# Reading a minibinder's interface with a phage XkdN-like protein

The target was a phage XkdN-like protein from Bacillota.

Target sequence: MSQVYGPLTLPSGKVIKFRNPTGLDRMNVTQMVPMDQDNVVTGSLLINLYVQAKVVTEVDGKVPDPNYKNLFNEWNDMDVQYYQAVHSEMFGMTEAKMADAKEKAAFLLGNSTSTDGFSSQSLASAPSTDGSASTAI

Starting binder sequence: SNEEAKIKFLTKILIEVADFLNDKGYLDSPKQRESVAKQIVKFLRSKGMTSKTILEIVEKAVKVVAKYGGKEKMEQLLDAVKEVLAAQ

Predicted starting complex, target first:
């Protein structure tokens, strides 16, 4: 179930509403963006941009074109950057969220709960987190 | 200033990119890290960043991502960026 956020007034005066992104949104977008070793930086940027466009539910009170890949074509660049910054702050993986996920993974591994083929290696990595100096806003 | 805001925005973007690429295994080998480093430098140069500013952005982003895991790979990515910049 997706919560709708807004209204959000962009620098130009454009007003938008948007919903929570889902894993399905990202999966569908990822399938549409070709990636190989030679374009992974550009590809990852484009995936984020398309997810951000896909979840916009209203622009100036109207439902946008279902072809979300075109959403930003007519937006000025500052509006796009502003929306991206807000979106990233709300849904991006912050330092606090990363620390919490690491703690939960350690708890789950310590309890030996049944995990159906779940690989724990990426979650069981033990980076030092000191909670300081996150600059992701 | 407008440039400071641009640098902060690019740093935030690069944190997300580095985290994604590390998670997806695009930084696992030296050749992969070299390829990614070239792409990062190319991207940041297209935004008007100097070699000095590119290094600052990458250092900040790598430091943030390293706190959550993959510290060695993040340090190796930073080294690869330094090598790309030195070759230019």
């Amino acid at each position: 179930m997706s919560q709708v956020y807004g209204p959000l007034t962009l620098p130009s005066g454009k007003v938008i509403k948007f919903r929570n992104p889902t894993g399905l949104d990202r999966m569908n977008v990822t399938q549409m963006v070709p990636m190989d070793q030679d374009n992974v930086v550009t590809g990852s940027l484009l995936i984020n941009l398309y997810v951000q466009a896909k979840v916009v539910t209203e622009v100036d009170g109207k439902v946008p074109d279902p072809n979300y890949k075109n959403l930003f074509n007519e937006w000025n660049d500052m509006d796009v950057q502003y929306y991206q910054a807000v979106h990233s702050e709300m849904f991006g993986m912050t330092e606090a969220k990363m620390a919490d996920a690491k703690e939960k993974a350690a708890f789950l591994l310590g309890n030996s709960t049944s995990t159906d083929g779940f690989s724990s290696q990426s979650l069981a990595s033990a980076p030092s987190t000191d909670g300081s100096a996150s600059t992701a806003i | 200033s407008n440039e400071e805001a641009k640098i902060k925005f690019l740093t935030k973007i690069l944190i997300e990119v580095a985290d994604f690429l590390n998670d997806k295994g695009y930084l696992d080998s030296p050749k992969q890290r070299e390829s990614v480093a070239k792409q990062i430098v190319k991207f940041l140069r297209s935004k008007g960043m100097t070699s000095k500013t590119i290094l600052e952005i990458v250092e900040k982003a790598v430091k943030v991502v390293a706190k959550y895991g993959g510290k060695e790979k993040m340090e190796q990515l930073l080294d690869a960026v330094k090598e790309v910049l030195a070759a230019q």

Nothing here was measured in a lab: the structures and the binding outcomes are all computational predictions.

## Along the first helix

The first variant carried K12N, in the binder's first helix, where Lys12 only grazed the target's Ser88 and Glu89. The takeaway for K12N was that predicted binding held steady. Asn12 brushed the same residues and the target's Thr94, while the binder's Lys8 picked up a salt bridge to Glu89. A residue so lightly involved probably had little to lose. The starting design remained the parent, the best design so far and the basis for the next variant.

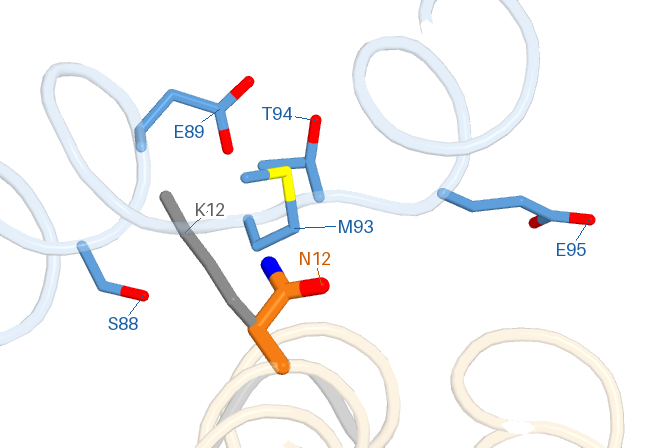
K12N near the target's Ser88, Glu89 and Thr94, with the old binder laid onto the new pose, the old side chain gray, the new one orange and target residues blue. In every panel, a dashed line is a polar contact in that particular model; only those that persist from model to model count as bonds in the text.

Farther along the helix, D19L replaced an aspartate that made glancing contact with the target's Met98. Under D19L, predicted binding was better. Leu19 packed against Met98, plausibly because a nonpolar side chain suits methionine better than a charged carboxylate does. This variant became the parent.

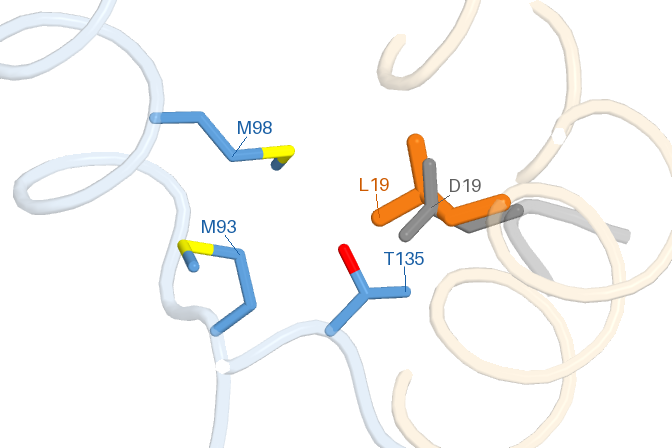
D19L beside the target's Met93 and Met98.

Next came L19P with N22L. Leu19 had rested on the target's Met98, while Asn22 had no consistent partner on the target. With the binder modified in this way, its computed affinity stayed about level. Neither new residue kept up a target contact, though the binder's Ile40 took over from Val17 against the target's Val41. Proline also tends to strain a helix, so the contacts did not explain why the pair was tolerated. The parent was kept.

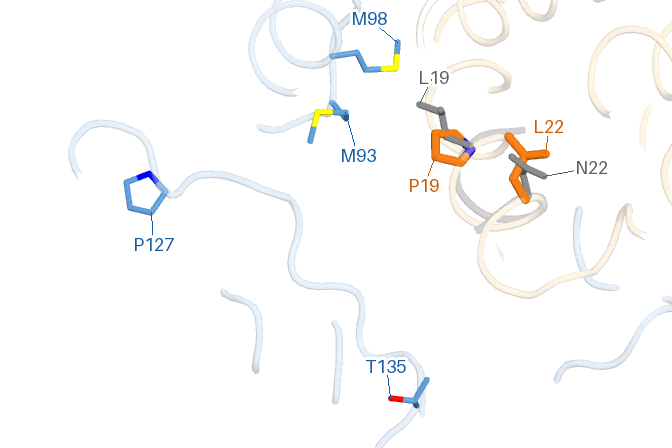
L19P and N22L, with the target's Met93 and Met98.

L21F enlarged a first-helix residue that lay against the target's Val40. The change seemed to help predicted binding. Phe21 stayed on Val40, and the interface shifted around it. The binder's Tyr26, Val36 and Phe43 gained contacts with the target's Asp36, Val40 and Val41, respectively, while its Phe9, Val17 and Gln39 lost some packing. The larger ring may have seated the binder differently on the target's valines. Phe21 was carried forward.

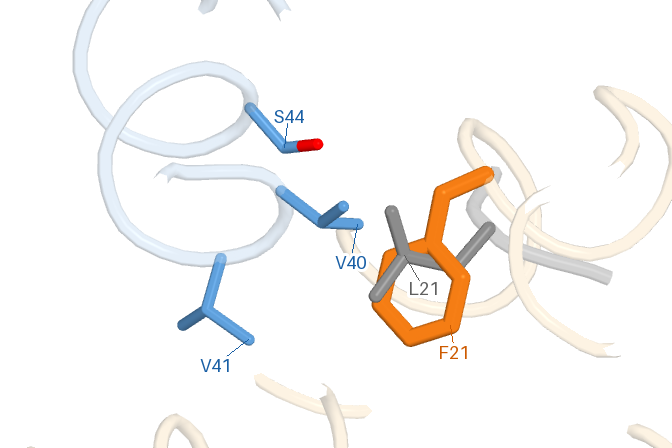
L21F next to the target's Val40, Val41 and Ser44.

## Facing the target's Met98, Val41 and Leu45

G69F altered the loop after the binder's third helix, where Gly69 had no lasting contact with the target. As a result of G69F, predicted affinity was neither gained nor lost. Phe69 reached the target's Met98, but that extra nonpolar contact was apparently not enough to matter alone. The parent stayed as it was.

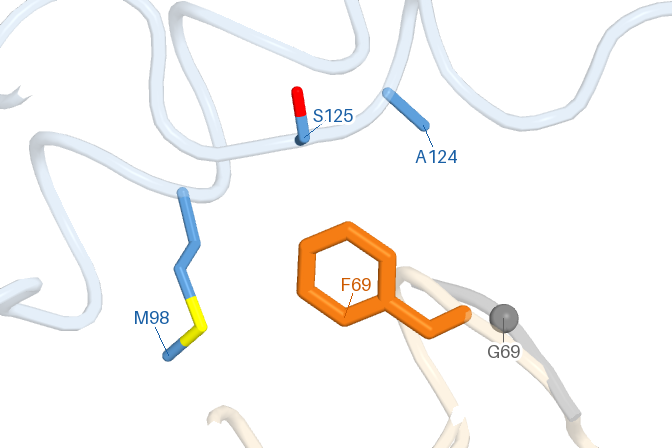
G69F with the target's Met98, Ala124 and Ser125.

In the second helix, I40Y replaced an isoleucine that just skimmed the target's Val41. The verdict on I40Y was that predicted binding deteriorated sharply. The variant could not be placed reliably on the target, so there were no new contacts to read. A bulky tyrosine may have crowded the interface or disturbed the packing of the binder's own helices. Ile40 was retained.

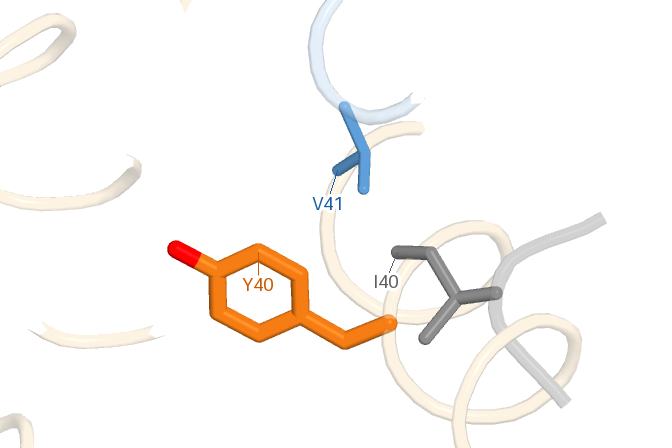
I40Y beside the target's Val41.

V17L and Q39M were tried together. Val17, in the first helix, packed against the target's Ser44 and Leu45. Gln39, in the second, hydrogen-bonded to the target's backbone at Gln37, Val40 and Val41. Under this pair, modelled binding was far worse, and no trustworthy bound arrangement emerged. Methionine cannot reproduce the hydrogen bonds of a glutamine amide, which offered a likely reason, although the larger leucine could also have fitted poorly. Neither substitution was kept.

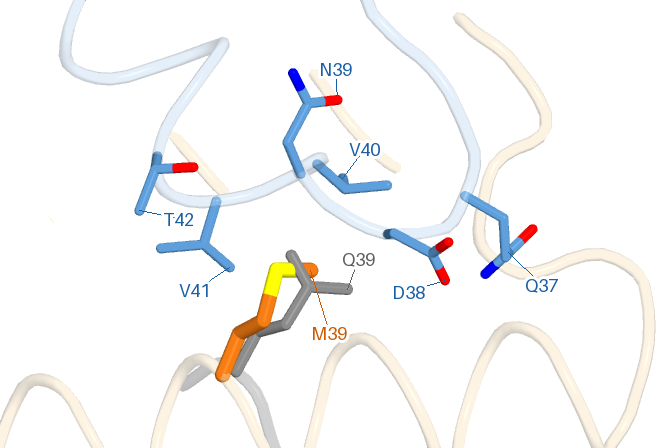
Q39M, with the variant laid onto the parent's pose, beside the target's Gln37 through Thr42.

Another variant combined I13Q with G69F. Ile13, in the first helix, leaned on the target's Gln84, while Gly69 had no regular target contact. With these substitutions, the binder's predicted affinity rose. Gln13 settled against the target's Leu45, Phe69 again met Met98, and the binder's Gln39 regained contact with the target's Asp38. Since G69F alone had made little difference to the same parent, the gain pointed to Gln13, by itself or together with Phe69. Glutamine may have suited the spot by laying its methylene groups on leucine while presenting an amide to polar surroundings. Both substitutions entered the parent.

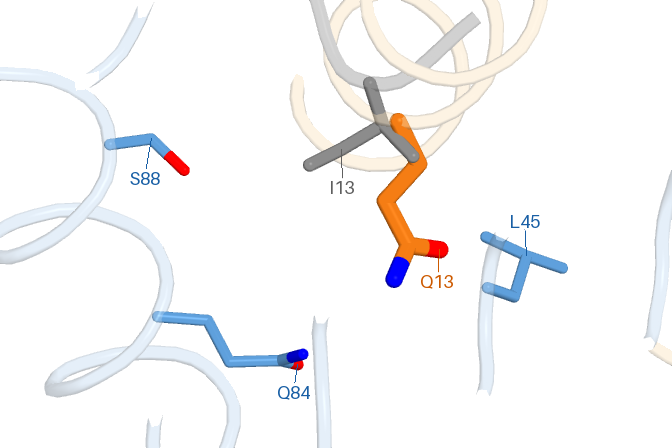
I13Q among the target's Leu45, Gln84 and Ser88.

## Around the target's Val40 and methionines

E16N was paired with Y26L. The binder's Glu16 had hydrogen-bonded to the target's Ser88. Tyr26, in the loop after the first helix, had spread across the target's Met35, Asp36, Gln37 and Val40, with a backbone hydrogen bond to Gln37. The changes seemed to hurt predicted binding. Asn16 only brushed the target's Asn48 and Ser88, and Leu26 held on to Val40 alone. Either the lost hydrogen bonds or the loss of the broad aromatic surface could have been responsible. The variant was set aside.

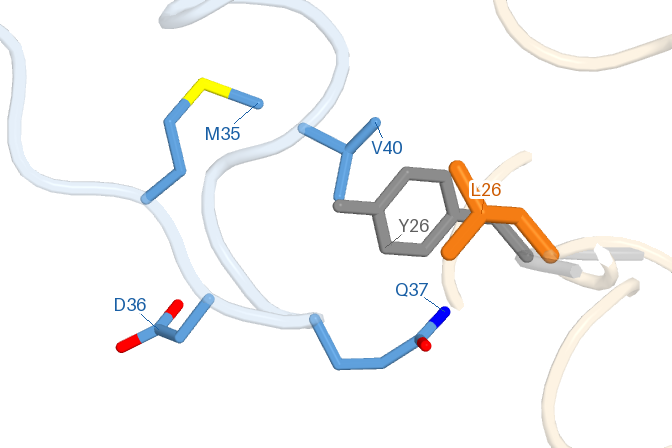
Y26L against the target's Met35, Asp36, Gln37 and Val40.

L19D restored the starting aspartate where Leu19 now touched the target's Met93 and Met98. As a result, computed affinity barely moved. Asp19 made no persistent target contact, while the binder's Phe21 and Ile40 both gained packing against the target's Val41. Leucine's earlier advantage therefore appeared to depend on the rest of the design, with adjustments elsewhere perhaps making up for it here. The parent kept Leu19.

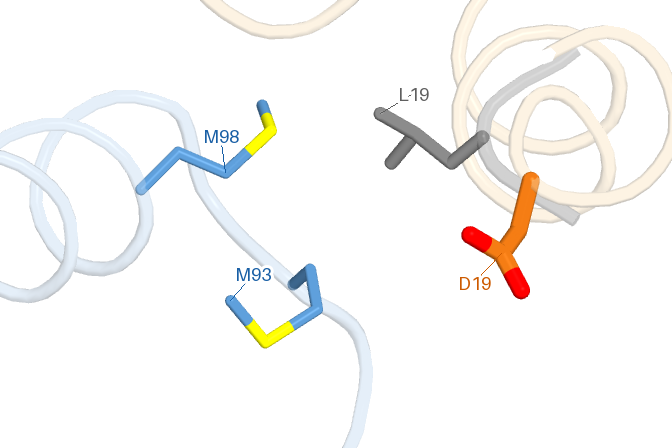
L19D near the target's Met93 and Met98.

Y26M and Y68H replaced both of the binder's tyrosines. Tyr26 covered the target's Met35 to Gln37 and Val40, while Tyr68, in the third helix, lay along the target's Glu95, Met98, Ala99 and Lys102. The takeaway for this pair was that predicted binding deteriorated. Met26 kept the backbone bond to Gln37 but packed only against Val40, and His68 no longer reached Lys102. Reduced coverage was a likely cause, though the cost could not be divided between the sites. Both tyrosines stayed.

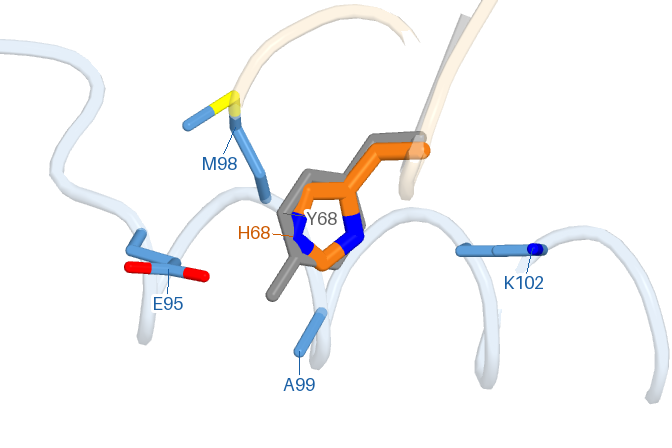
Y68H alongside the target's Glu95, Met98, Ala99 and Lys102.

F21L was then combined with N22L. Phe21 sat on the target's Val40, and Asn22 had no stable hold on the target. Under these substitutions, modelled binding was better. Leu21 still met Val40, and Leu22 found no regular target partner. The binder's Glu16 lost its bond to the target's Ser88, and Tyr26 lost its packing on the target's Met35 and Asp36, so the contacts did not account for the gain. Leucine favors helices more than asparagine does and may have steadied the binder, but N22L was never tested alone. This variant became the parent.

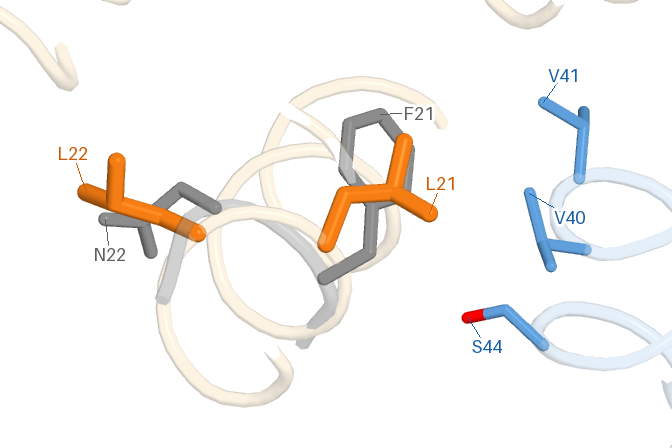
F21L and N22L, with the target's Val40, Val41 and Ser44.

## The target's Gln37 loop and neighboring helices

Q32T and Q39L changed the glutamines of the binder's second helix. Gln32 packed against and hydrogen-bonded to the target's Gln37, while Gln39 bonded to the target's backbone at Gln37, Val40 and Val41. With the binder altered at both sites, its predicted affinity fell. Thr32 lost touch with the target, and Leu39 rested on Asp38 and Val41 without hydrogen bonds. The binder's Ser35 also lost its bond to the Gln37 backbone. Nonpolar packing apparently could not replace this polar network, and the parent was retained.

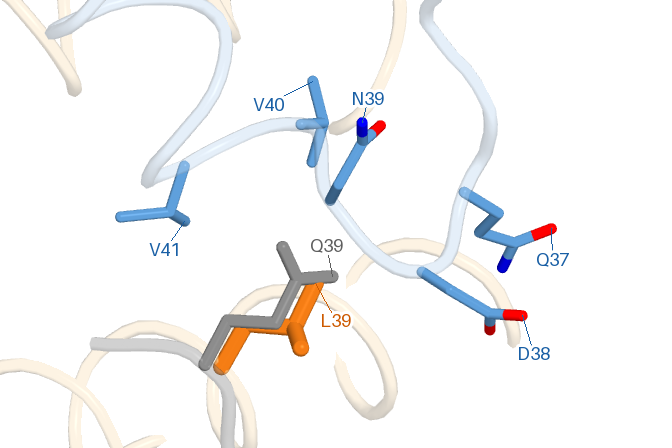
Q39L beside the target's Gln37 through Val41.

Back in the first helix, F9K came with E16D. Phe9 had packed against the target's Gln81 and Gln84, and Glu16 now hydrogen-bonded to the backbone of the target's Met93. The changes seemed to do little to predicted binding. Lys9 made only faint contact with the same glutamines, and Asp16 grazed the target's Ser44 and Asn48. The original contacts probably contributed little, consistent with the way Glu16 switched partners between designs. Neither substitution was adopted.

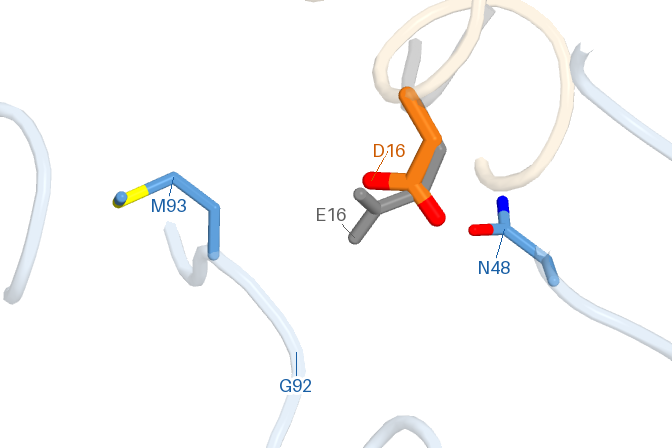
E16D with the target's Asn48, Gly92 and Met93.

L21I and Q39V replaced the leucine on the target's Val40 and the glutamine bonded to the nearby target backbone. As a result, a great deal of predicted affinity was lost. Ile21 still touched Val40, and Val39 packed against Asp38 and Val41, but the hydrogen bonds from the binder's position 39 and Ser35 were gone. Losing that network was again the likeliest explanation, although both new side chains branch close to the backbone and may have sat less comfortably in helices. The parent was unchanged.

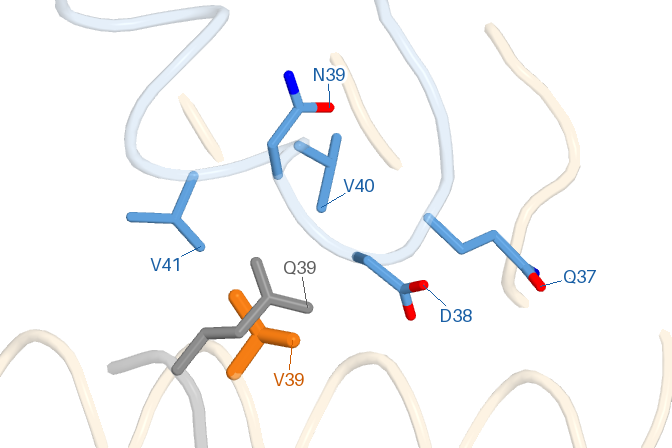
Q39V facing the target's Gln37 through Val41.

Q13S and F20S put serines into the first helix, where Gln13 touched the target's Leu45 and Phe20 nestled among its Met35, Ser44 and Ile47. The verdict on this pair was that computed binding weakened. Ser13 scarcely reached Leu45, and Ser20 only skimmed Ser44. Serine was probably too small and polar to cover these largely nonpolar surfaces, though the variant could not show which site mattered more. It was not carried forward.

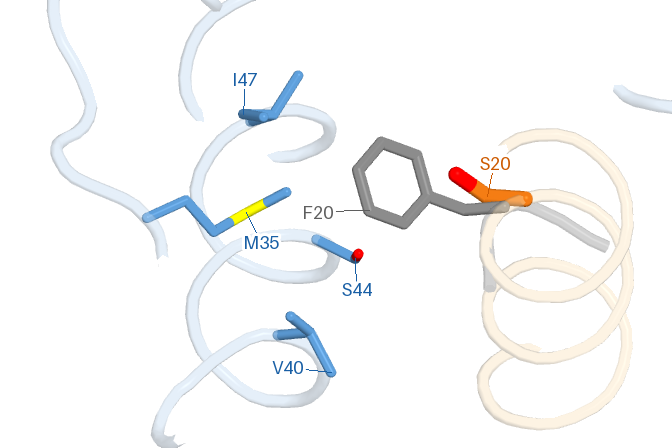
F20S among the target's Met35, Val40, Ser44 and Ile47.

## The interface as a whole

The best design was the parent produced by F21L with N22L. It differed from the start by I13Q, D19L, N22L and G69F. Its predicted binding was far better than the start's, and its interface was modelled with confidence.

Final binder sequence: SNEEAKIKFLTKQLIEVALFLLDKGYLDSPKQRESVAKQIVKFLRSKGMTSKTILEIVEKAVKVVAKYFGKEKMEQLLDAVKEVLAAQ

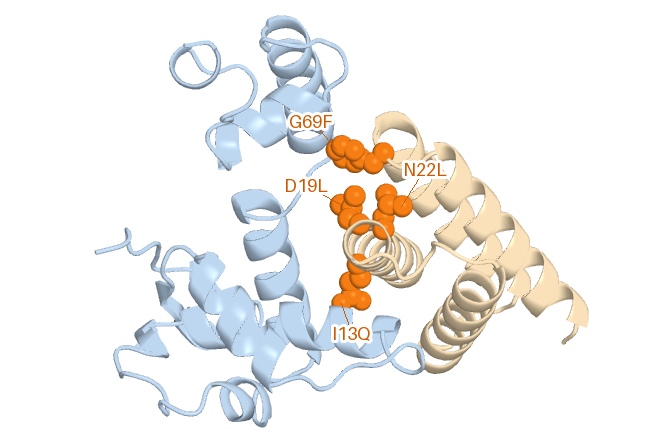
The whole final complex, with the target pale blue, the binder pale orange and the side chains that differ from the start as orange spheres.

The predictions most consistently favored a polar grip on the target's stretch from Gln37 to Val41. The binder's Gln39 supplied an amide to the backbone there, supported by Gln32 and Ser35. Every variant with a nonpolar residue at position 39 fared worse, though each also carried another substitution.

Around that grip, the models favored broad packing. That meant the binder's aromatic Phe20 against the target's Met35 and Ile47, leucine or phenylalanine at position 21 against Val40, and tyrosines at positions 26 and 68 against Val40 and the helix bearing Met98, respectively. The binder's Gln13, Val17 and Phe43 covered the target's Leu45, with glutamine preferred over isoleucine at position 13 when Phe69 was present. Binder positions 9, 12, 16 and 69 looked more forgiving, and leucine at 19 helped in only one setting.

The predictions argued against a bulky tyrosine at binder position 40 and, on the evidence of paired substitutions, against shrinking the aromatic residues at 20, 26 and 68 or trading the hydrogen bonds of Gln39 for nonpolar contact.